The site on this target, the MJ1316 RNA cyclic group end recognition domain-containing protein from Aciduliprofundum, posed a mixed chemical problem. Its strands carried two phenylalanines and a methionine beside a run of acidic residues, so a binder had to cover a greasy patch while accommodating the charge at its edge. All structures and binding outcomes here were computed, and none was tested experimentally.

Target sequence: MVRKILNEYKWRQDRDFNLIEVHYIDRLSPRGYAILKGEDIEDMGDRFIFTKNGMIPYHRVIRILYDGKIIYEKTRGYHNKYSKKP

Starting binder, a 92-residue minibinder: PSAAERRRARRAFLEIAESAYRSGFEPDYGAPLSPERRELVLAMFRFLVASGEQPFLRQILTNPEYSPAQKEEMAIEYVFFAIRKAHREMAQ

Here is the predicted structure of the unmutated complex.
């Protein structure tokens, strides 16, 4: 799901990937998550987002915003029996 | 490592990546690798760690949150990313 959304926004000509924000779980952050901007994403692999200084697994992503608007949000501890996997 | 040492390591990696690409090694996400190609990829990862250019790679190896198998898969995915990046840079 996350990989598909990011690839869609990366390659669609009517989208500006620099307007993407990715919020992901980060235990070192006081608020429990960190923000990754689209301009800092170097590549999207099979299971990881690659940045200059790291690899972020898709399953740590909790929200994706485009131009300030939420376009993806992970279900909060609420497990659907049909399970939506990254 | 000094800046000059990092540049030499990057150049050596780019030469290995180009050679692997020309020999028909195709970076492919999640696809099974032959045992021989898997060992090549893991050797390339160890080379990248030793180069010092990307300090976070050593943190992958030492992070107790990941099993040895998970660390190998992370290493493989990183090498594929590095090959793709090198090819983009050489295509200029």
């Amino acid at each position: 799901m996350v990989r598909k959304i990011l690839n869609e926004y990366k390659w669609r000509q009517d989208r500006d990937f620099n307007l993407i924000e990715v919020h992901y779980i980060d235990r070192l952050s006081p608020r429990g998550y960190a923000i990754l901007k689209g301009e800092d994403i170097e590549d999207m692999g099979d299971r990881f987002i690659f940045t200059k200084n790291g690899m972020i697994p898709y399953h740590r992503v909790i929200r994706i915003l485009y131009d300030g608007k939420i376009i993806y949000e992970k279900t909060r501890g609420y497990h659907n029996k049909y399970s939506k996997k990254p | 490592p000094s800046a000059a040492e990092r540049r030499r390591a990057r150049r050596a990696f780019l030469e290995i990546a180009e050679s692997a690409y020309r020999s028909g090694f195709e970076p492919d996400y999640g696809a099974p690798l032959s045992p021989e190609r898997r060992e090549l990829v893991l050797a390339m990862f160890r080379f990248l760690v030793a180069s010092g250019e990307q300090p976070f790679l050593r943190q992958i190896l030492t992070n107790p949150e990941y099993s040895p198998a998970q660390k190998e898969e992370m290493a493989i995915e990183y090498v594929f990313f590095a090959i793709r990046k090198a090819h983009r840079e050489m295509a200029q």

The binder presented mainly helix 4, with help from helix 3 and two loops. Each mutant was compared with the parent, the best design at that point.

## Mutant 1: F81→L

Relative to the parent, F81→L was predicted to bind worse. In helix 4, F81 had packed against the target's E42, D43 and F50, whereas the leucine mutant had no reliable docked position. Leucine kept the hydrophobicity, so the ring's size or flat shape probably mattered.

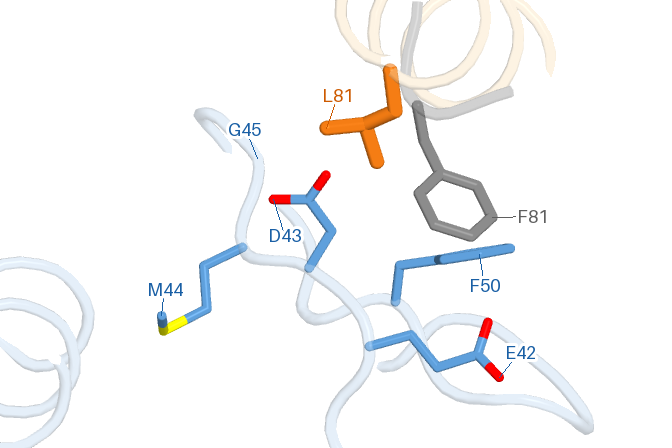
F81→L near target E42, D43 and F50, with the old side chain gray, the new one orange and target residues blue. Here and below, any dashes link polar atoms that lie close in one sampled model; the text follows the consensus of the predictions, so the two can differ.

## Mutant 2: F81→D

With F81→D, modelled binding was severely compromised. No dependable complex emerged. Aspartate removed the ring and would have brought negative charge toward the target's E42 and D43, a likely double penalty.

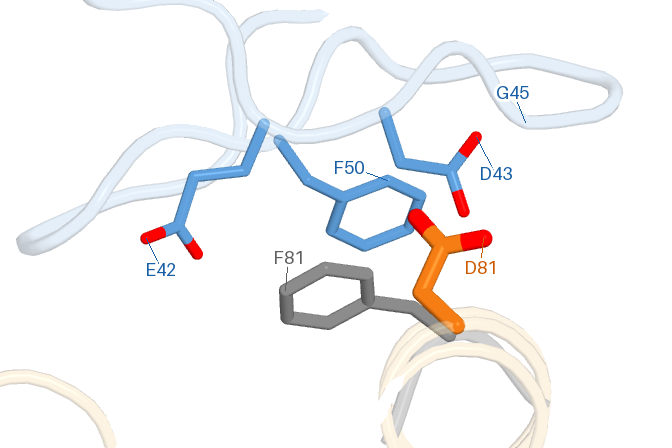
F81→D, laid onto the parent's pose, near target E42, D43 and F50.

## Mutant 3: M74→D

For M74→D, predicted binding deteriorated. M74, in helix 4, had rested on the target's F48, and the mutant could not be placed with confidence. A short, charged side chain was probably costly to hold against that ring.

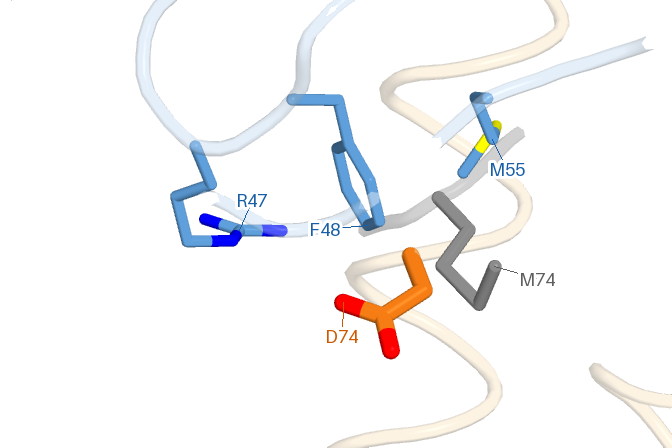
M74→D near target R47, F48 and M55.

## Mutant 4: E65→R, E77→Y, F81→L

Together, E65→R, E77→Y and F81→L were predicted to bind far worse than the parent. Docking became uncertain. Loop residue E65 had formed salt bridges with the target's R27 and R60, which arginine would repel. E77, in helix 4, had hydrogen-bonded to the target backbone at D46 and R47. The drop exceeded that of F81→L alone, suggesting a further cost from one or both added edits.

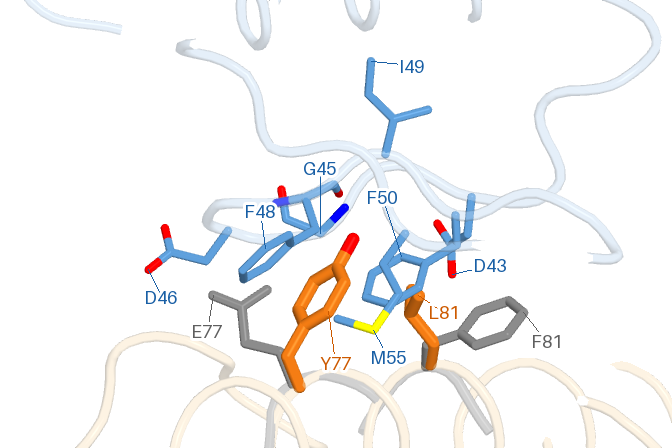
E77→Y and F81→L, laid onto the parent's pose, near target D43, D46, F48 and F50.

## Mutant 5: E65→D, E77→D

With E65→D and E77→D, expected binding was compromised. Both edits kept the charge but shortened the side chain, and the model settled on no clear arrangement. The carboxylates may have fallen short of their former partners, though neither edit was tried alone.

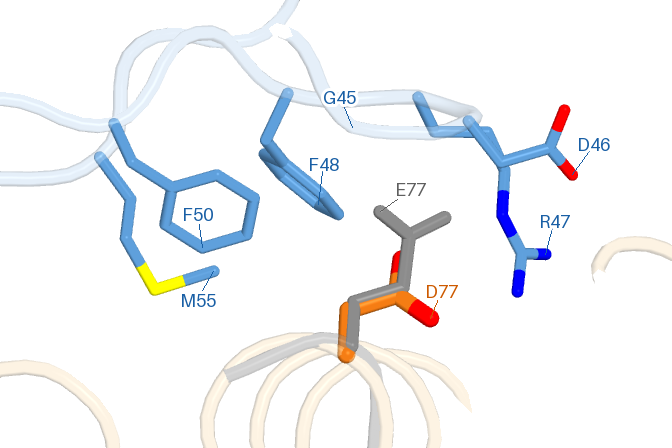
E77→D near target D46, R47 and F48.

## Mutant 6: F81→I

For F81→I, computed binding deteriorated sharply. No trustworthy pose remained to replace the ring's packing on target E42, D43 and F50. Isoleucine fared worse than leucine, perhaps because branching near the backbone suits a helix less well.

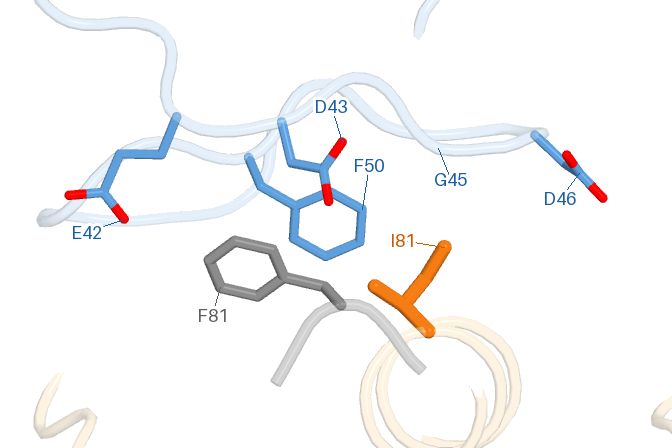
F81→I near target E42, D43 and F50.

## Mutant 7: Y29→A, Y66→W, E77→K

The combination of Y29→A, Y66→W and E77→K was predicted to bind far worse than the parent. In the binder's loops, Y29 had packed on target D46 and Y66 had grazed target R60. Lysine also removed E77's hydrogen-bond acceptors. With the docking unresolved, the loss could not be apportioned.

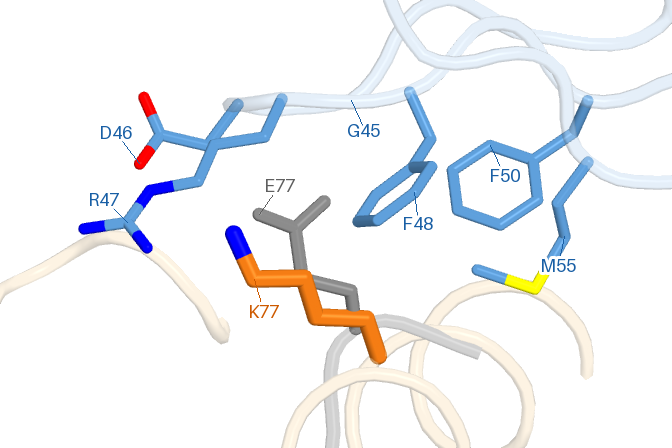
E77→K, laid onto the parent's pose, near target D46, R47 and F48.

## Mutant 8: M74→A

M74→A left modelled binding essentially untouched. Alanine still packed on the target's F48, and the binder's I60 gained contact with target M55. Methionine's length thus seemed dispensable, pointing to the carboxylate as the problem in M74→D. The parent was retained.

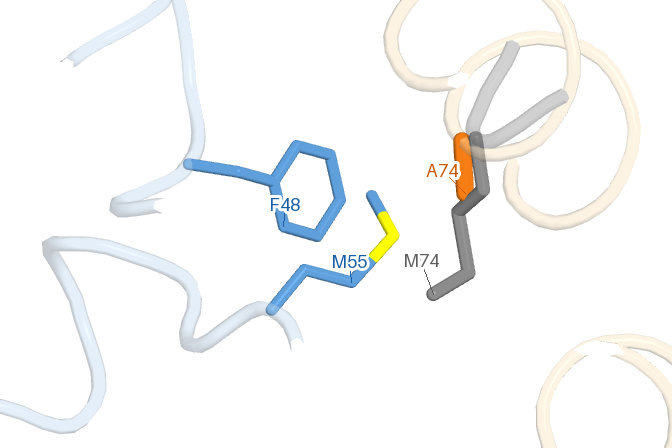
M74→A near target F48 and M55.

## Mutant 9: F81→Y, R84→Y, R88→N

For F81→Y, R84→Y and R88→N together, predicted binding deteriorated. Both helix 4 arginines had formed salt bridges with the target's D43, which neutral replacements could not supply. The mutant lacked a credible pose, and the tyrosine at 81 could not be judged separately.

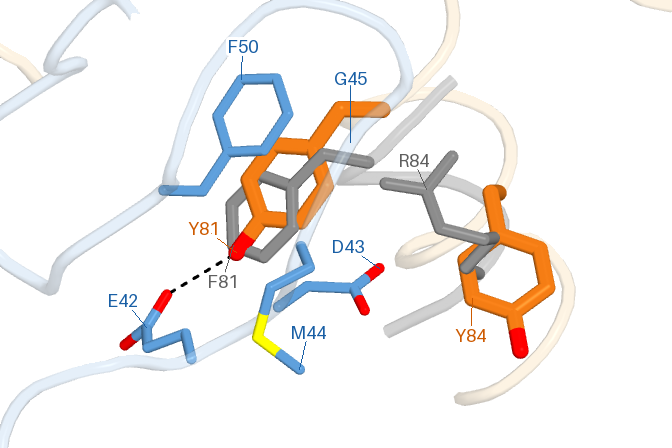
F81→Y and R84→Y near target E42, D43 and F50.

## Mutant 10: Y66→R, E77→D

Relative to the parent, Y66→R with E77→D was expected to bind much worse. Its placement was unreliable. Arginine could have put like charge near target R60, while aspartate kept an acid near target D46 with less reach toward the backbone. Either might have contributed.

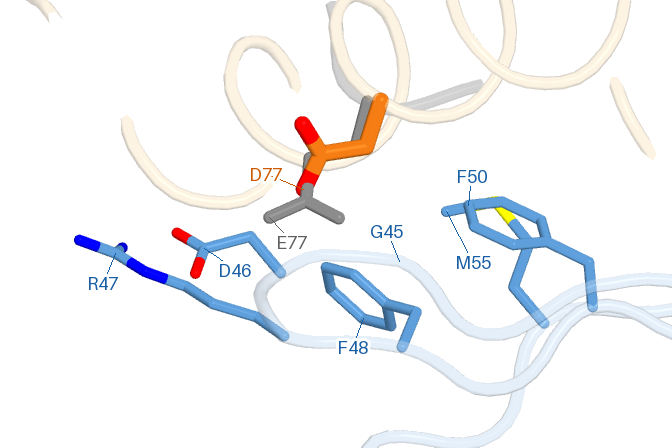
E77→D, laid onto the parent's pose, near target D46, R47 and F48.

## Mutant 11: G30→K, F81→L, R84→H

With G30→K, F81→L and R84→H, computed binding was compromised. No well-defined complex formed in the model. Loop residue G30 had only brushed target D46, and a lysine there did not rescue a mutant lacking both the F81 ring and R84's full charge opposite target D43.

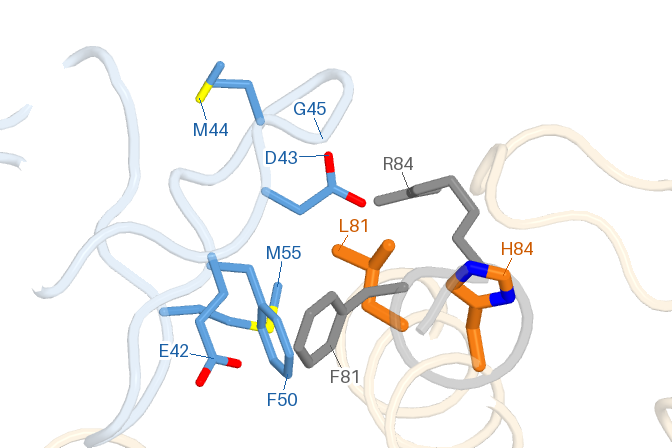
F81→L and R84→H near target E42, D43 and F50.

## Mutant 12: E77→R, K85→H

For E77→R with K85→H, predicted binding fell steeply. The pose was again doubtful. Arginine might have complemented target D46, but it added bulk beside target F48 and R47. Mostly neutral histidine was also a poor substitute in the salt bridge from helix 4's K85 to target E42.

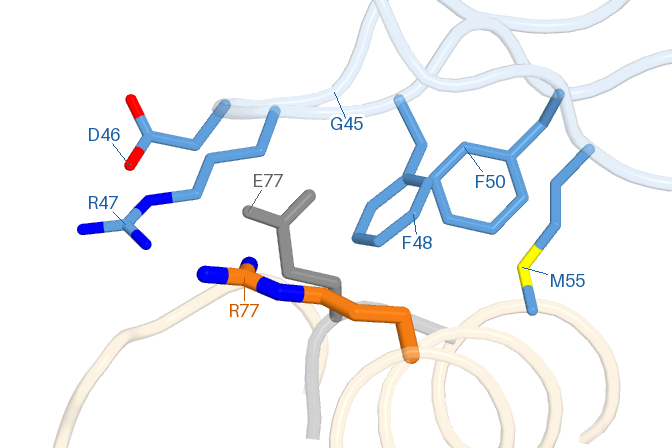
E77→R near target D46, R47 and F48.

## Mutant 13: E77→A

Relative to the parent, E77→A was predicted to bind better. Glutamate's backbone hydrogen bonds had come with a negative charge close to target D46. Alanine gave up both while still packing on target F48. The binder's E73 also gained contact with F48, and its M74 with target M55. Relief of repulsion without added bulk probably outweighed the lost bonds. This mutant became the parent.

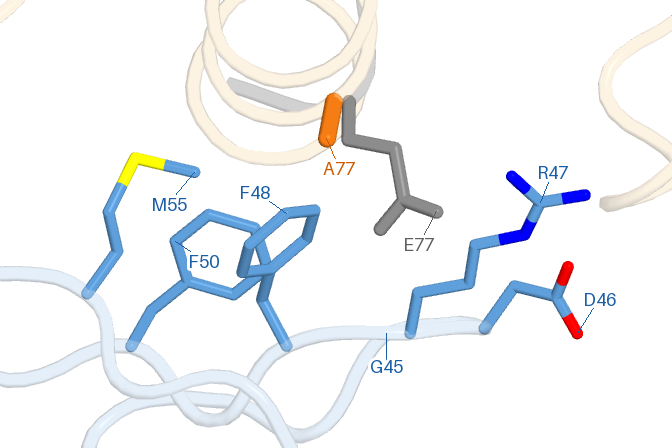
E77→A near target D46, R47 and F48.

## Mutant 14: A77→G, F80→V

With A77→G and F80→V, modelled binding was greatly improved. Glycine lost the packing on target F48 and only skimmed F50, while helix 4 position 80 made no lasting contact before or after. The visible gain was at the binder's Y29, which now hydrogen-bonded to target D43 and packed on D43 and F50. Smaller side chains may have let that loop settle closer, though neither edit was isolated. Both were carried forward.

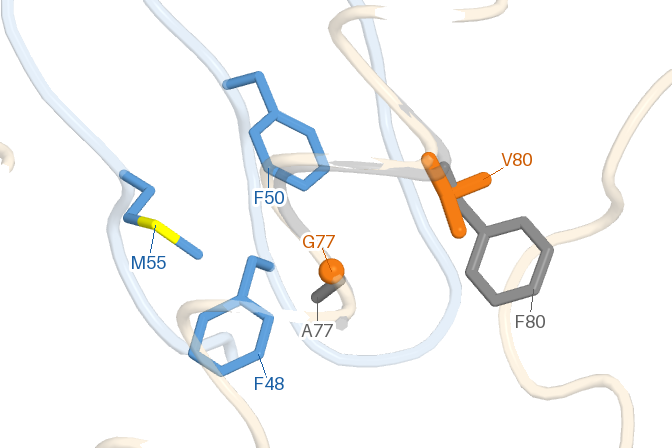
A77→G and F80→V near target F48, F50 and M55.

## Mutant 15: F56→L

For F56→L, expected binding deteriorated. From helix 3, F56 had covered the target's N53, G54 and M55, but leucine reached only N53. The binder's E73 also lost its packing on target F48. A broad ring probably fitted better over the backbone exposed at glycine.

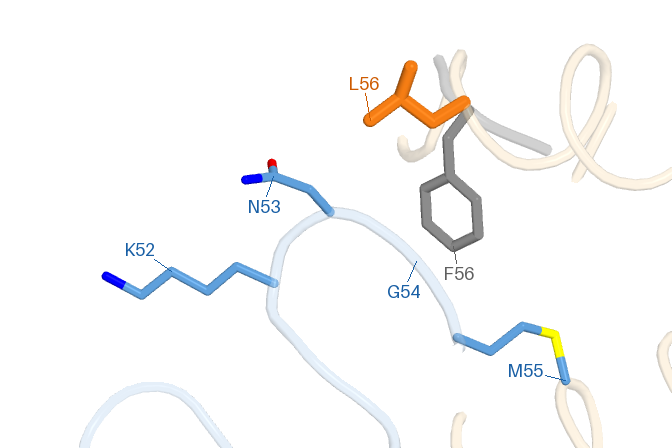
F56→L near target N53, G54 and M55.

## Mutant 16: R88→W

R88→W was predicted to bind far worse than the parent. By this stage R88 only grazed target E42 and D43. Tryptophan made no persistent contact, while the binder's Q54 gained a hydrogen bond to the backbone of target K52. These contacts did not explain so large a loss, although removing positive charge near the acids may have contributed.

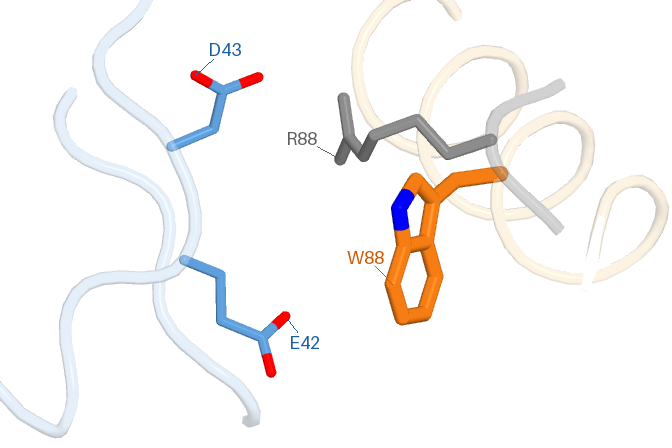
R88→W near target E42 and D43.

## Mutant 17: M74→R, G77→A, R88→K

With M74→R, G77→A and R88→K, computed binding was improved. R74 packed on target F48 and M55 as methionine had, presumably through its long hydrocarbon stem. A77 regained contact with F48, and alanine generally stabilizes helices better than glycine. K88 kept the charge without a steady partner, and the binder's E73 lost its packing on target R47. No single edit could be credited, and all three were kept.

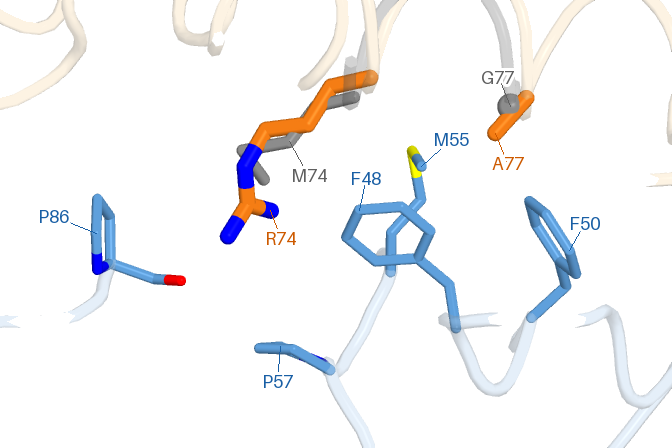
M74→R and G77→A near target F48, F50 and M55.

## What the target asked of a binder

Mutant 17 was the best design overall, with a confidently modelled interface and far better predicted binding than the start. Its net edits were M74→R, E77→A, F80→V and R88→K.

Final sequence: PSAAERRRARRAFLEIAESAYRSGFEPDYGAPLSPERRELVLAMFRFLVASGEQPFLRQILTNPEYSPAQKEERAIAYVVFAIRKAHKEMAQ

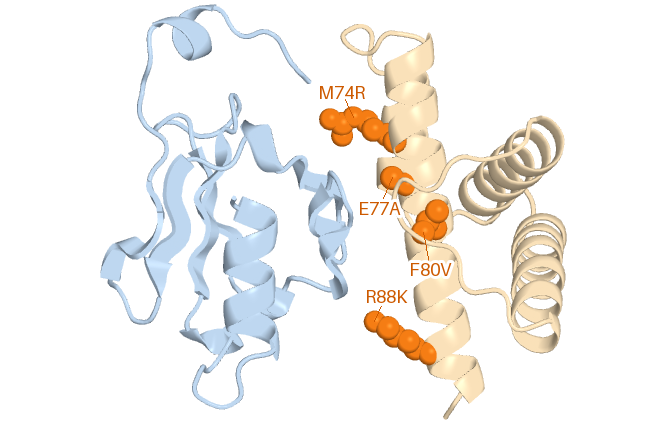
The final complex, with the target pale blue, the binder pale orange and side chains that differ from the start as orange spheres.

The predictions favored aromatic cover for the target's strands. The binder's F81 lay over E42, D43 and F50, and its F56 over N53, G54 and M55, and leucine was inferior at both positions. Binder Y78, never edited, packed on F50 and M55, while Y29 packed on F50 and hydrogen-bonded to D43.

Opposite target F48, the models favored a small, neutral residue at binder position 77. Position 74 accepted alanine, methionine or, alongside other edits, arginine. At the edges, the binder's R84, K85 and E73 paired with target D43, E42 and R47 respectively, though none of these bridges was tested alone.

The predictions argued against acids at binder positions 74, 77 and 81, aliphatic replacements for F56 or F81, and tryptophan at 88. Overall, they favored rings on the greasy patch, little bulk at 77 and positive charge facing the target's E42 and D43.